# Two Helices Against a Greasy Groove with a Charged Rim

The target is a DUF3782 domain-containing protein from bacteria. Its binding site poses a mixed chemical problem. Oily side chains from helices and strands line a long groove, and they call for a well-fitted apolar face. Arginines, acids and exposed backbone groups border that groove, and they call for matching charge and polarity. A small binder has to satisfy both at once.

Structures and outcomes alike are computed: a structure prediction model's interface score, not a laboratory assay, sets every verdict here.

Target sequence: MKKSDFDELKAIVHELAVAQQRTEMRVEELAEAQKRTEMRVEELATAMGKLAEAQQRTEMRVEELAEAQKRTEMRVEELATAMGKLAEAQQRTDTRLESFERRFMVQTGALGARWGLSSEEAFRQGMRAILQDVGFTAERFLAMDTTGHVFGRPEQIELDVVVKNGRVLVIELKSSLDKAHVYSFARKVEFYAQHTGRQVSRQLIIAPYVDKRAEEVAAQLGVEICTDIQTLA

Starting binder, the first reference: DLKELLSLIVKFWGLGLRIKFLMRRVRRISARERASGSVSPRAQRRIDRLEDEIEITLAALGEVRTQILRFMR

Structure prediction before any mutation:
């Protein structure tokens, strides 16, 4: 075997050893890349699992919202029905109240355009108008009680006075009558008689609401009471 | 007779005040229902009774009015 043939074999073996080393390096690089890829795939699998769980929770929440929406829609429909019934009831009541008010205005207006029933003064004016239309002289007495005869102090005294055929009737109107009002009215009549020189034939309190004790005092003092509600009830 | 006329006038006034009182009560119950947003059968029965009482009172008012008008002739 020649020395030159041995040297060529030695070079071929060296080149194969170098090529094998490069191949081993490439295999190690691929193995490391595969390990990184496997780690990333496992990380993705974990992330996909978490996403699937979150999606399932979201689907459950959507179902819960859909059920809540159905309950809300049912409640809204119930409210709409109740509001419709309320509107009908309100309209019926408003219609009847308008009818009552119109009929009330007709009946009160027919007795006199000046008549109102909302206050004592409005009622007093209507009463005077009716009495005058029937032929009574109806007037307002207004004078200062300077000596305090009625209330124990100086005060203005107001009474309604009705005269027919020389007879004098003194009237006072009260929305509600108690015994103190009866006592003070009797003193007002005394003041009127002294102030005017007129003799009073009758003295009358007009009140729709009268306390029982006021009736007793009126009988004692000769004061007439004209009432509709307690005598009519 | 003056006492009879004054008695009729007082009755007319009392009936008128009663009508206004009853109507105010109906309005108050109706407003309470409106504020609550629902119809109450109990409240509606109260309204019905009050409205029936108003009808009766208006009829009585008309009768008294007629009697007063006789004195004005």
């Amino acid at each position: 075997m020649k020395k030159s043939d041995f040297d060529e074999l030695k070079a071929i073996v060296h080149e194969l050893a170098v090529a094998q080393q490069r191949t081993e390096m490439r295999v190690e690089e691929l193995a490391e890349a595969q390990k990184r890829t496997e780690m990333r795939v496992e990380e993705l699998a974990t992330a996909m699992g978490k996403l699937a769980e979150a999606q399932q929770r979201t689907e459950m929440r959507v179902e819960e919202l859909a059920e809540a929406q159905k309950r809300t829609e049912m409640r809204v429909e119930e409210l709409a029905t109740a509001m419709g019934k309320l509107a009908e009831a309100q309209q019926r009541t408003d219609t009847r109240l308008e009818s009552f008010e119109r009929r009330f205005m007709v009946q009160t207006g027919a007795l006199g355009a000046r008549w109102g029933l909302s206050s004592e003064e409005a009622f007093r004016q209507g009463m005077r108008a009716i009495l005058q239309d029937v032929g009574f002289t109806a007037e307002r007495f207004l004078a200062m009680d300077t000596t305090g005869h009625v209330f124990g102090r100086p005060e203005q005294i107001e009474l309604d006075v009705v005269v027919k055929n020389g007879r004098v009737l003194v009237i006072e109107l009260k929305s509600s009558l108690d015994k103190a009002h009866v006592y003070s009215f009797a003193r007002k009549v005394e003041f009127y008689a002294q102030h005017t020189g007129r003799q009073v034939s009758r003295q009358l309190i007009i009140a729709p609401y009268v306390d029982k004790r006021a009736e007793e005092v009126a009988a004692q003092l000769g004061v007439e009471i004209c009432t509709d509600i307690q005598t009519l009830a | 007779d003056l006492k009879e006329l004054l008695s009729l006038i007082v009755k007319f006034w009392g009936l008128g005040l009663r009508i206004k009182f009853l109507m105010r009560r109906v309005r108050r119950i109706s407003a309470r229902e409106r504020a609550s947003g629902s119809v109450s059968p109990r409240a509606q029965r109260r309204i019905d009774r009050l409205e029936d009482e108003i009808e009766i009172t208006l009829a009585a008012l008309g009768e008294v009015r007629t009697q007063i008008l006789r004195f004005m002739r």

The binder is a two-helix minibinder. Swapped positions up to 34 lie on its first helix, position 38 in the loop, and positions from 51 onward on its second helix. Every swapped residue is the binder's.

## I9F + L17I + K20E

The mutant combining I9F, L17I and K20E has higher predicted affinity and becomes the reference. Ile9 already contacts the target's Trp115, Phe123, Met127 and Ile130; Phe9 keeps these and adds Leu131. Residue 17 moves from grazing Leu117 and Pro208 to resting on Tyr209, while residue 20 stays against Phe104. The larger aromatic ring probably fills the oily pocket better, though the three swaps are not separated.

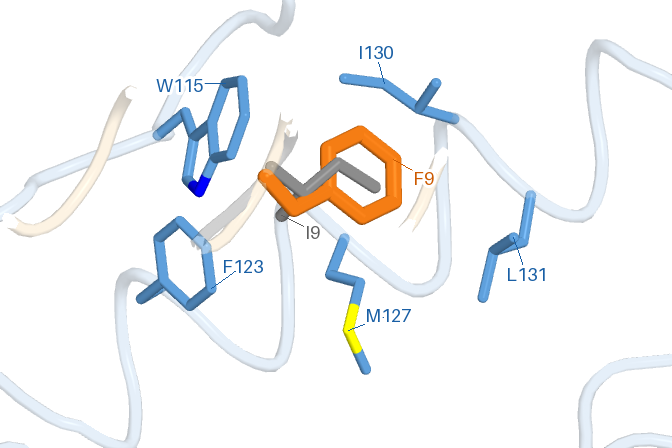
I9F beside the target's Trp115, Phe123, Met127, Ile130 and Leu131, with the old side chain gray, the new one orange and the target blue. In every panel, a dashed line is a polar contact in that particular model; the text goes by what most predictions agree on, which may be fewer bonds.

## L6F + F9L + R18W

With L6F, F9L and R18W together, predicted affinity is lower, and the reference stands. Phe6 gains the target's Leu169, Ile171 and Leu204, but Leu9 keeps only Ile130 of Phe9's partners. Trp18 trades a slight touch on Tyr209 for Leu232. Leu9 likely leaves part of its pocket unfilled.

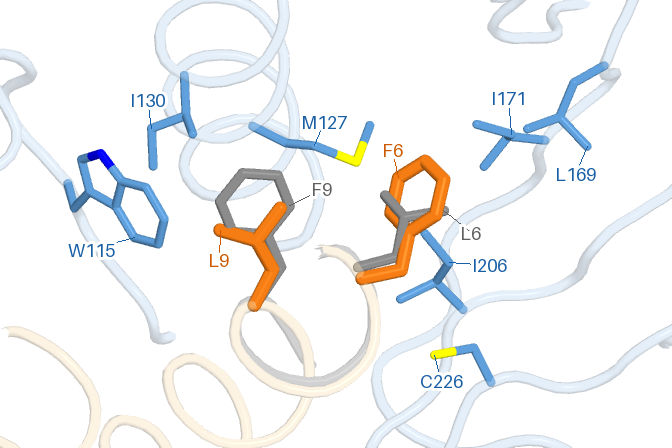
L6F and F9L near the target's Trp115, Met127, Ile130, Leu169, Ile171, Ile206 and Cys226.

## L2M + V10I + F71K

Swapping in L2M, V10I and F71K is disfavored by the calculation, so nothing carries forward. Met2 keeps the target's Phe136 and adds Leu131 and Val134. Ile10 holds Ile206, Pro208 and Cys226 but loses Ala207 and Thr227, and Lys71 gives up a faint touch on Val134. The extra bulk at position 10 may fit poorly.

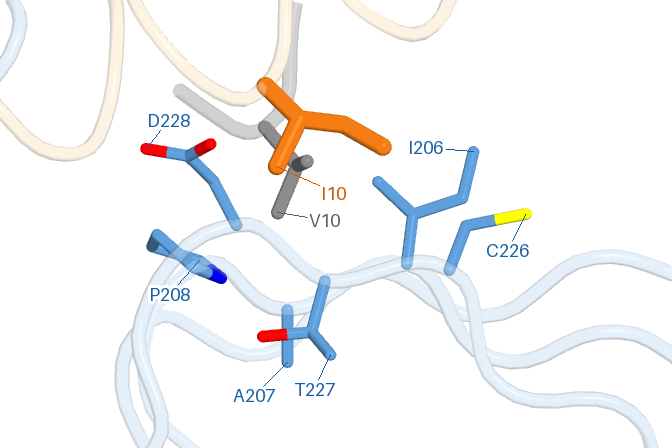
V10I beside the target's Ile206, Ala207, Pro208, Cys226, Thr227 and Asp228.

## G14A + E51Y + F71V

The G14A, E51Y and F71V mutant has lower predicted affinity; the reference is kept. Ala14 preserves the backbone hydrogen bond to the target's Tyr209. Tyr51 still lies against Arg96 and Phe100 but cannot form Glu51's salt bridge with Arg96. Val71 loses a marginal touch on Val134. Which change matters most remains open.

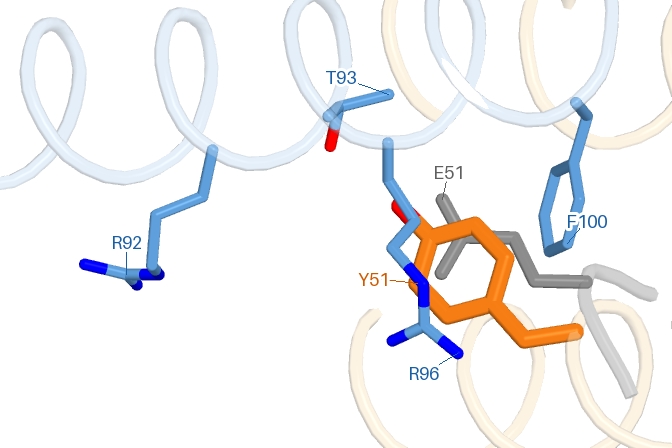
E51Y near the target's Arg92, Thr93, Arg96 and Phe100.

## F9I + R18W + L58M

Here F9I, R18W and L58M are tried together, and the calculation disfavors them; the reference does not change. Ile9 loses the target's Trp115 and Leu131, Trp18 finds no lasting partner, and Met58 keeps Phe100 and Phe104 but not Arg103. The smaller side chain at position 9 probably fills its pocket less completely.

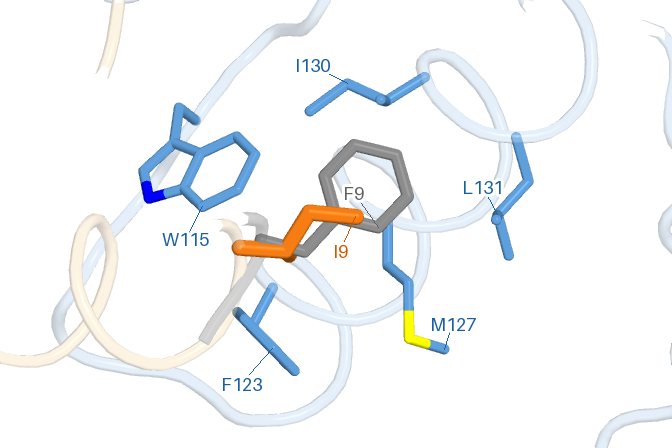
F9I beside the target's Trp115, Phe123, Met127, Ile130 and Leu131.

## L5F + R34A + S38N + L58K

For L5F, R34A, S38N and L58K, predicted affinity is much lower, and all four are dropped. The model gives no dependable placement for this mutant, so its new contacts cannot be read. In the reference, Leu58 sits against the target's Phe100, Arg103 and Phe104, and Arg34 against Gln90. Lys58 would bring positive charge close to Arg103, a likely source of repulsion.

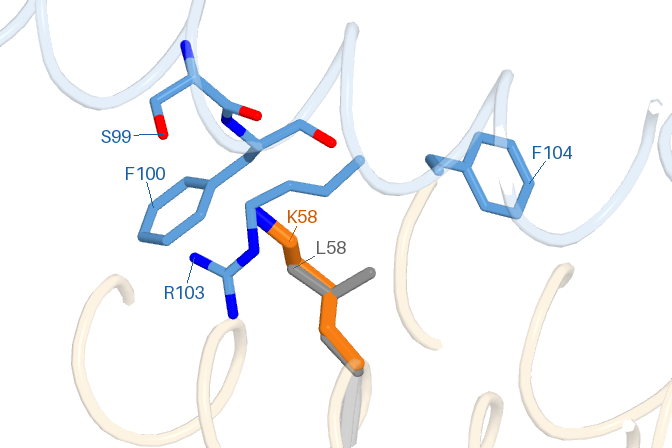
L58K, with the mutant laid onto the earlier pose, near the target's Ser99, Phe100, Arg103 and Phe104.

## L6W + F12Y + G16H + M72I

The mutant carrying L6W, F12Y, G16H and M72I is strongly disfavored by the calculation, and the reference remains. Trp6 gains the target's Met127, Ile171 and Leu204, and His16 gains Phe104 and Ser118. Tyr12, however, gives up Thr108, Trp115 and Leu117, while Ile72 only brushes Ile130. Tyrosine's polar hydroxyl may suit the oily pocket at position 12 less well than phenylalanine.

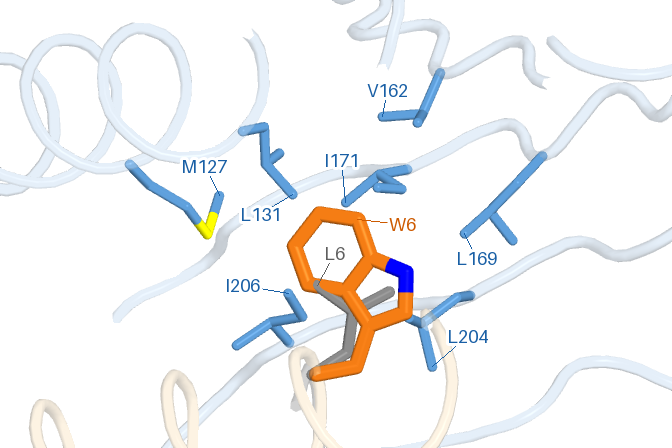
L6W among the target's Met127, Leu131, Val162, Leu169, Ile171, Leu204 and Ile206.

## K3H + W13M + R65V + L69Q

Together, K3H, W13M, R65V and L69Q raise predicted affinity, and this mutant is the new reference. Met13 loses Trp13's hydrogen bond to the backbone of the target's Leu117 but still covers Glu120, Phe123, Leu173, Lys174, Ser175 and Pro208. Val65 keeps Leu111 without Gln107, Gln69 merely skims Ala110 and Leu111, and His3 has no lasting contact. These contacts do not explain the gain.

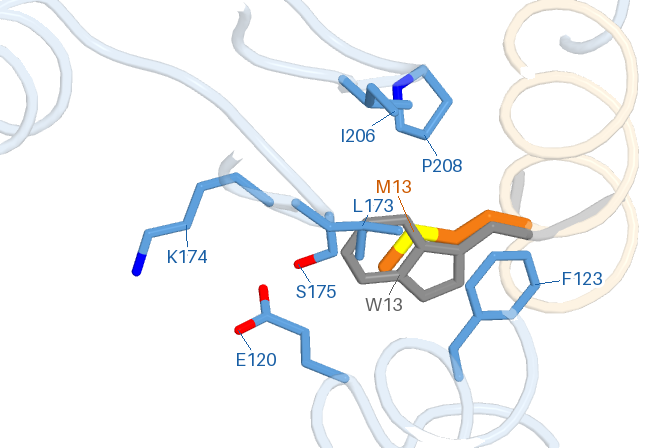
W13M near the target's Glu120, Phe123, Leu173, Lys174, Ser175, Ile206 and Pro208.

## K11R + I17Q + E55D

Combining K11R, I17Q and E55D leaves predicted affinity essentially unchanged, so the reference stays. Arg11 holds the target's Asp228. Gln17 keeps Ser175 and Tyr209 and adds hydrogen bonds to Ser175. Asp55 retains its salt bridge with Arg103 but loses the one with Arg96. The new polar bonds may offset that loss.

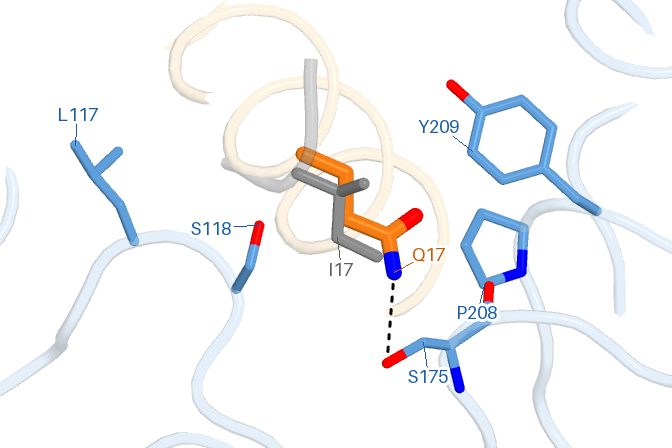
I17Q beside the target's Leu117, Ser118, Ser175, Pro208 and Tyr209.

## V10A + M13Y + T57S

The V10A, M13Y and T57S mutant is favored by the calculation and becomes the reference. Ala10 keeps only the target's Thr227 from Val10's wider set of contacts. Tyr13 retains Glu120, Phe123, Leu173, Ser175 and Pro208, and residue 57 touches nothing before or after. Tyrosine, part aromatic and part polar, plausibly suits the mixed surface at position 13, but the swaps are not isolated.

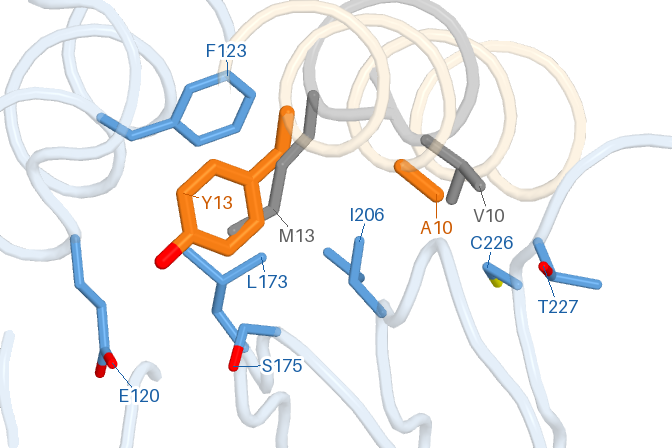
M13Y and V10A near the target's Glu120, Phe123, Leu173, Ser175, Ile206, Cys226 and Thr227.

## F12Y + R18E + M23Q + E55K

With F12Y, R18E, M23Q and E55K, predicted affinity falls sharply, and the reference holds. The whole pose shifts. Tyr12 keeps the target's Trp115 and Phe123 but loses Phe104, Thr108 and Leu111; Gln23 leaves Leu97, Phe100 and Glu101; Glu18 still only grazes Tyr209. Lys55 replaces an acid that bridges Arg96 and Arg103, so charge repulsion is a likely contributor.

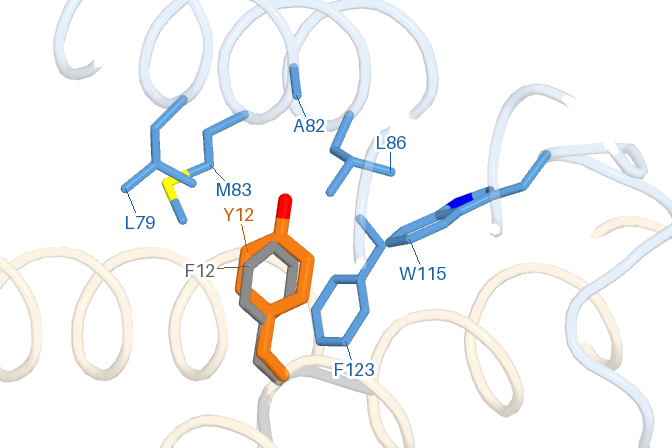
F12Y, with the old binder laid onto the new pose, near the target's Leu79, Ala82, Met83, Leu86, Trp115 and Phe123.

## E33K + E51D + F71H

The swaps E33K, E51D and F71H give much lower predicted affinity when combined; none is kept. Lys33 settles on the target's Leu86, and His71 barely meets Val134, as Phe71 does. Asp51 keeps its salt bridge with Arg96 but loses the one with Arg92. These modest changes do not account for so large a drop.

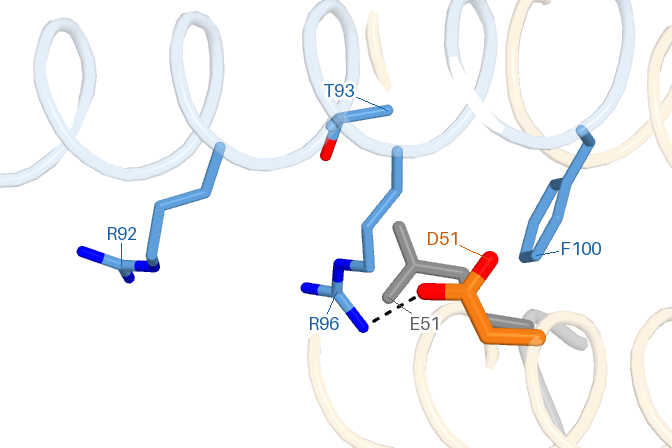
E51D beside the target's Arg92, Thr93, Arg96 and Phe100.

## Y13R + S30A + E51L + E55D

For Y13R, S30A, E51L and E55D, predicted affinity is level with the reference, which is retained. Arg13 loses the target's Leu173 and Ser175. Ala30 keeps the backbone hydrogen bond to Gln90 but not the side chain's. Leu51 exchanges salt bridges with Arg92 and Arg96 for contact with Leu97, and Asp55 keeps only the bridge to Arg103. The unswapped Asp52 now bridges Arg96, which may compensate in part.

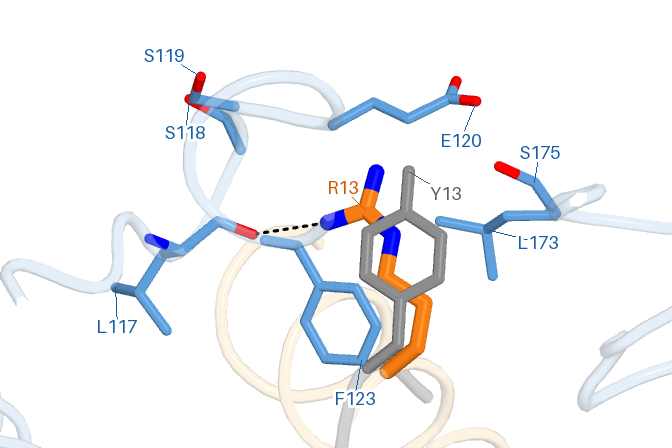
Y13R near the target's Leu117, Ser118, Ser119, Glu120, Phe123, Leu173 and Ser175.

## A10M + K11G + R34L

A10M, K11G and R34L in one mutant are strongly disfavored by the calculation, leaving the reference in place. Met10 reaches the target's Leu204, Ile206 and Leu232 but leaves Thr227. Gly11 loses Asp228, and Leu34 stays on Gln90 without Arg34's hydrogen bond. Glycine also tends to loosen a helix, which may add to the loss.

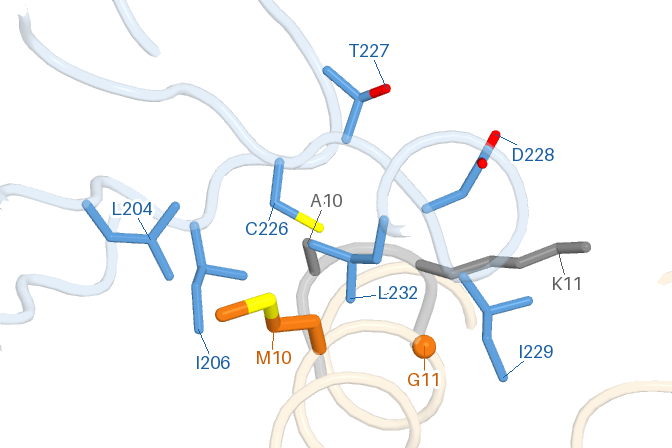
A10M and K11G beside the target's Leu204, Ile206, Cys226, Thr227, Asp228, Ile229 and Leu232.

## A10I + Y13K + Q69H

The mutant with A10I, Y13K and Q69H has far lower predicted affinity, and the reference persists. Ile10 barely reaches the target's Ile206 and Cys226 and loses Thr227. His69 gains a hydrogen bond to the backbone of Ala110. Lys13 keeps Phe123 and Leu173 but sits close to Arg124, where like charges probably repel.

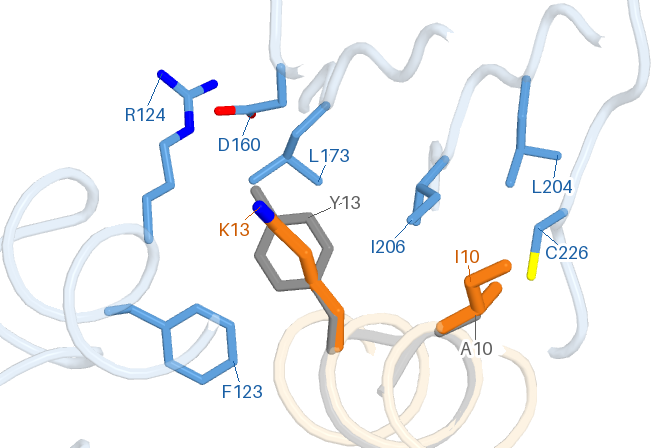
Y13K and A10I, with the old binder laid onto the new pose, near the target's Phe123, Arg124, Asp160, Leu173, Leu204, Ile206 and Cys226.

## H3L + I17H + M72I

Predicted affinity is lower for H3L, I17H and M72I combined, and the reference stays. Leu3 moves from the target's Cys226 to Arg202, and Ile72 keeps Ile130 but drops Leu111. His17 only skims Leu117, losing Ile17's backbone hydrogen bond there and its contacts with Ser118 and Ser175. That weaker grip is a plausible cause.

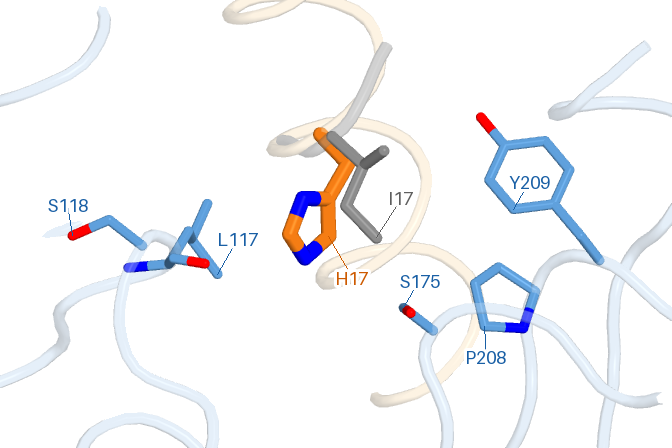
I17H beside the target's Leu117, Ser118, Ser175, Pro208 and Tyr209.

## L2I + I54R + E55R

The L2I, I54R and E55R mutant is strongly disfavored by the calculation and is not carried forward. Ile2 keeps the target's Phe136 and adds Leu131 and Leu169, yet the pose shifts. Arg54 abandons Phe100, and Arg55 loses Phe100 and both salt bridges, to Arg96 and Arg103. Placing positive charge beside those arginines probably drives the second helix away.

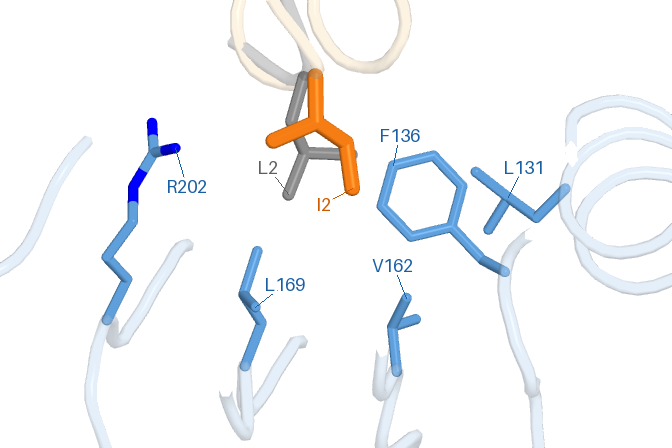
L2I, with the old binder laid onto the new pose, near the target's Leu131, Phe136, Val162, Leu169 and Arg202.

## The design that stands

The best design is the V10A + M13Y + T57S mutant, which also carries I9F, L17I, K20E, K3H, R65V and L69Q. Its predicted affinity is far higher than the starting binder's.

Final binder: DLHELLSLFAKFYGLGIRIEFLMRRVRRISARERASGSVSPRAQRRIDRLEDEIEISLAALGEVVTQIQRFMR

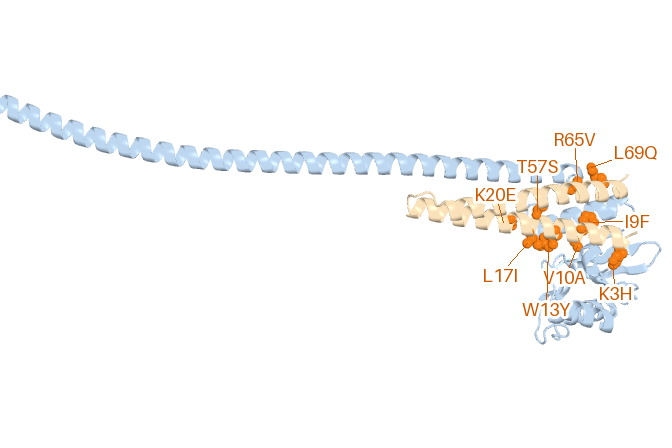
The whole final complex, target pale blue and binder pale orange, with side chains that differ from the start as orange spheres.

## What this target wants from a binder

The predictions favor an apolar spine on the first helix. Phe9 fits the pocket around the target's Phe123, Met127, Ile130 and Leu131 better than leucine or isoleucine appears to, and Phe12 looks preferable to tyrosine. Position 10 seems to want something small: alanine appears in the best design, while mutants with isoleucine or methionine fare worse. Position 13 is more forgiving. Tyrosine does well and arginine is neutral in company, but lysine appears in a strongly disfavored mutant.

On the second helix, the predictions favor apolar residues at 54 and 58, against the target's Phe100, and an acid at 55, facing Arg96 and Arg103. Aspartate is tolerated at 55, whereas lysine and arginine both accompany large losses. Position 51 is less clear, since leucine is neutral there in company while aspartate accompanies a large drop.

Best avoided are positive charge near the target's arginines and bulk added merely to gain contacts, as larger residues at position 6 show. Because swaps were always combined, these remain leanings rather than rules.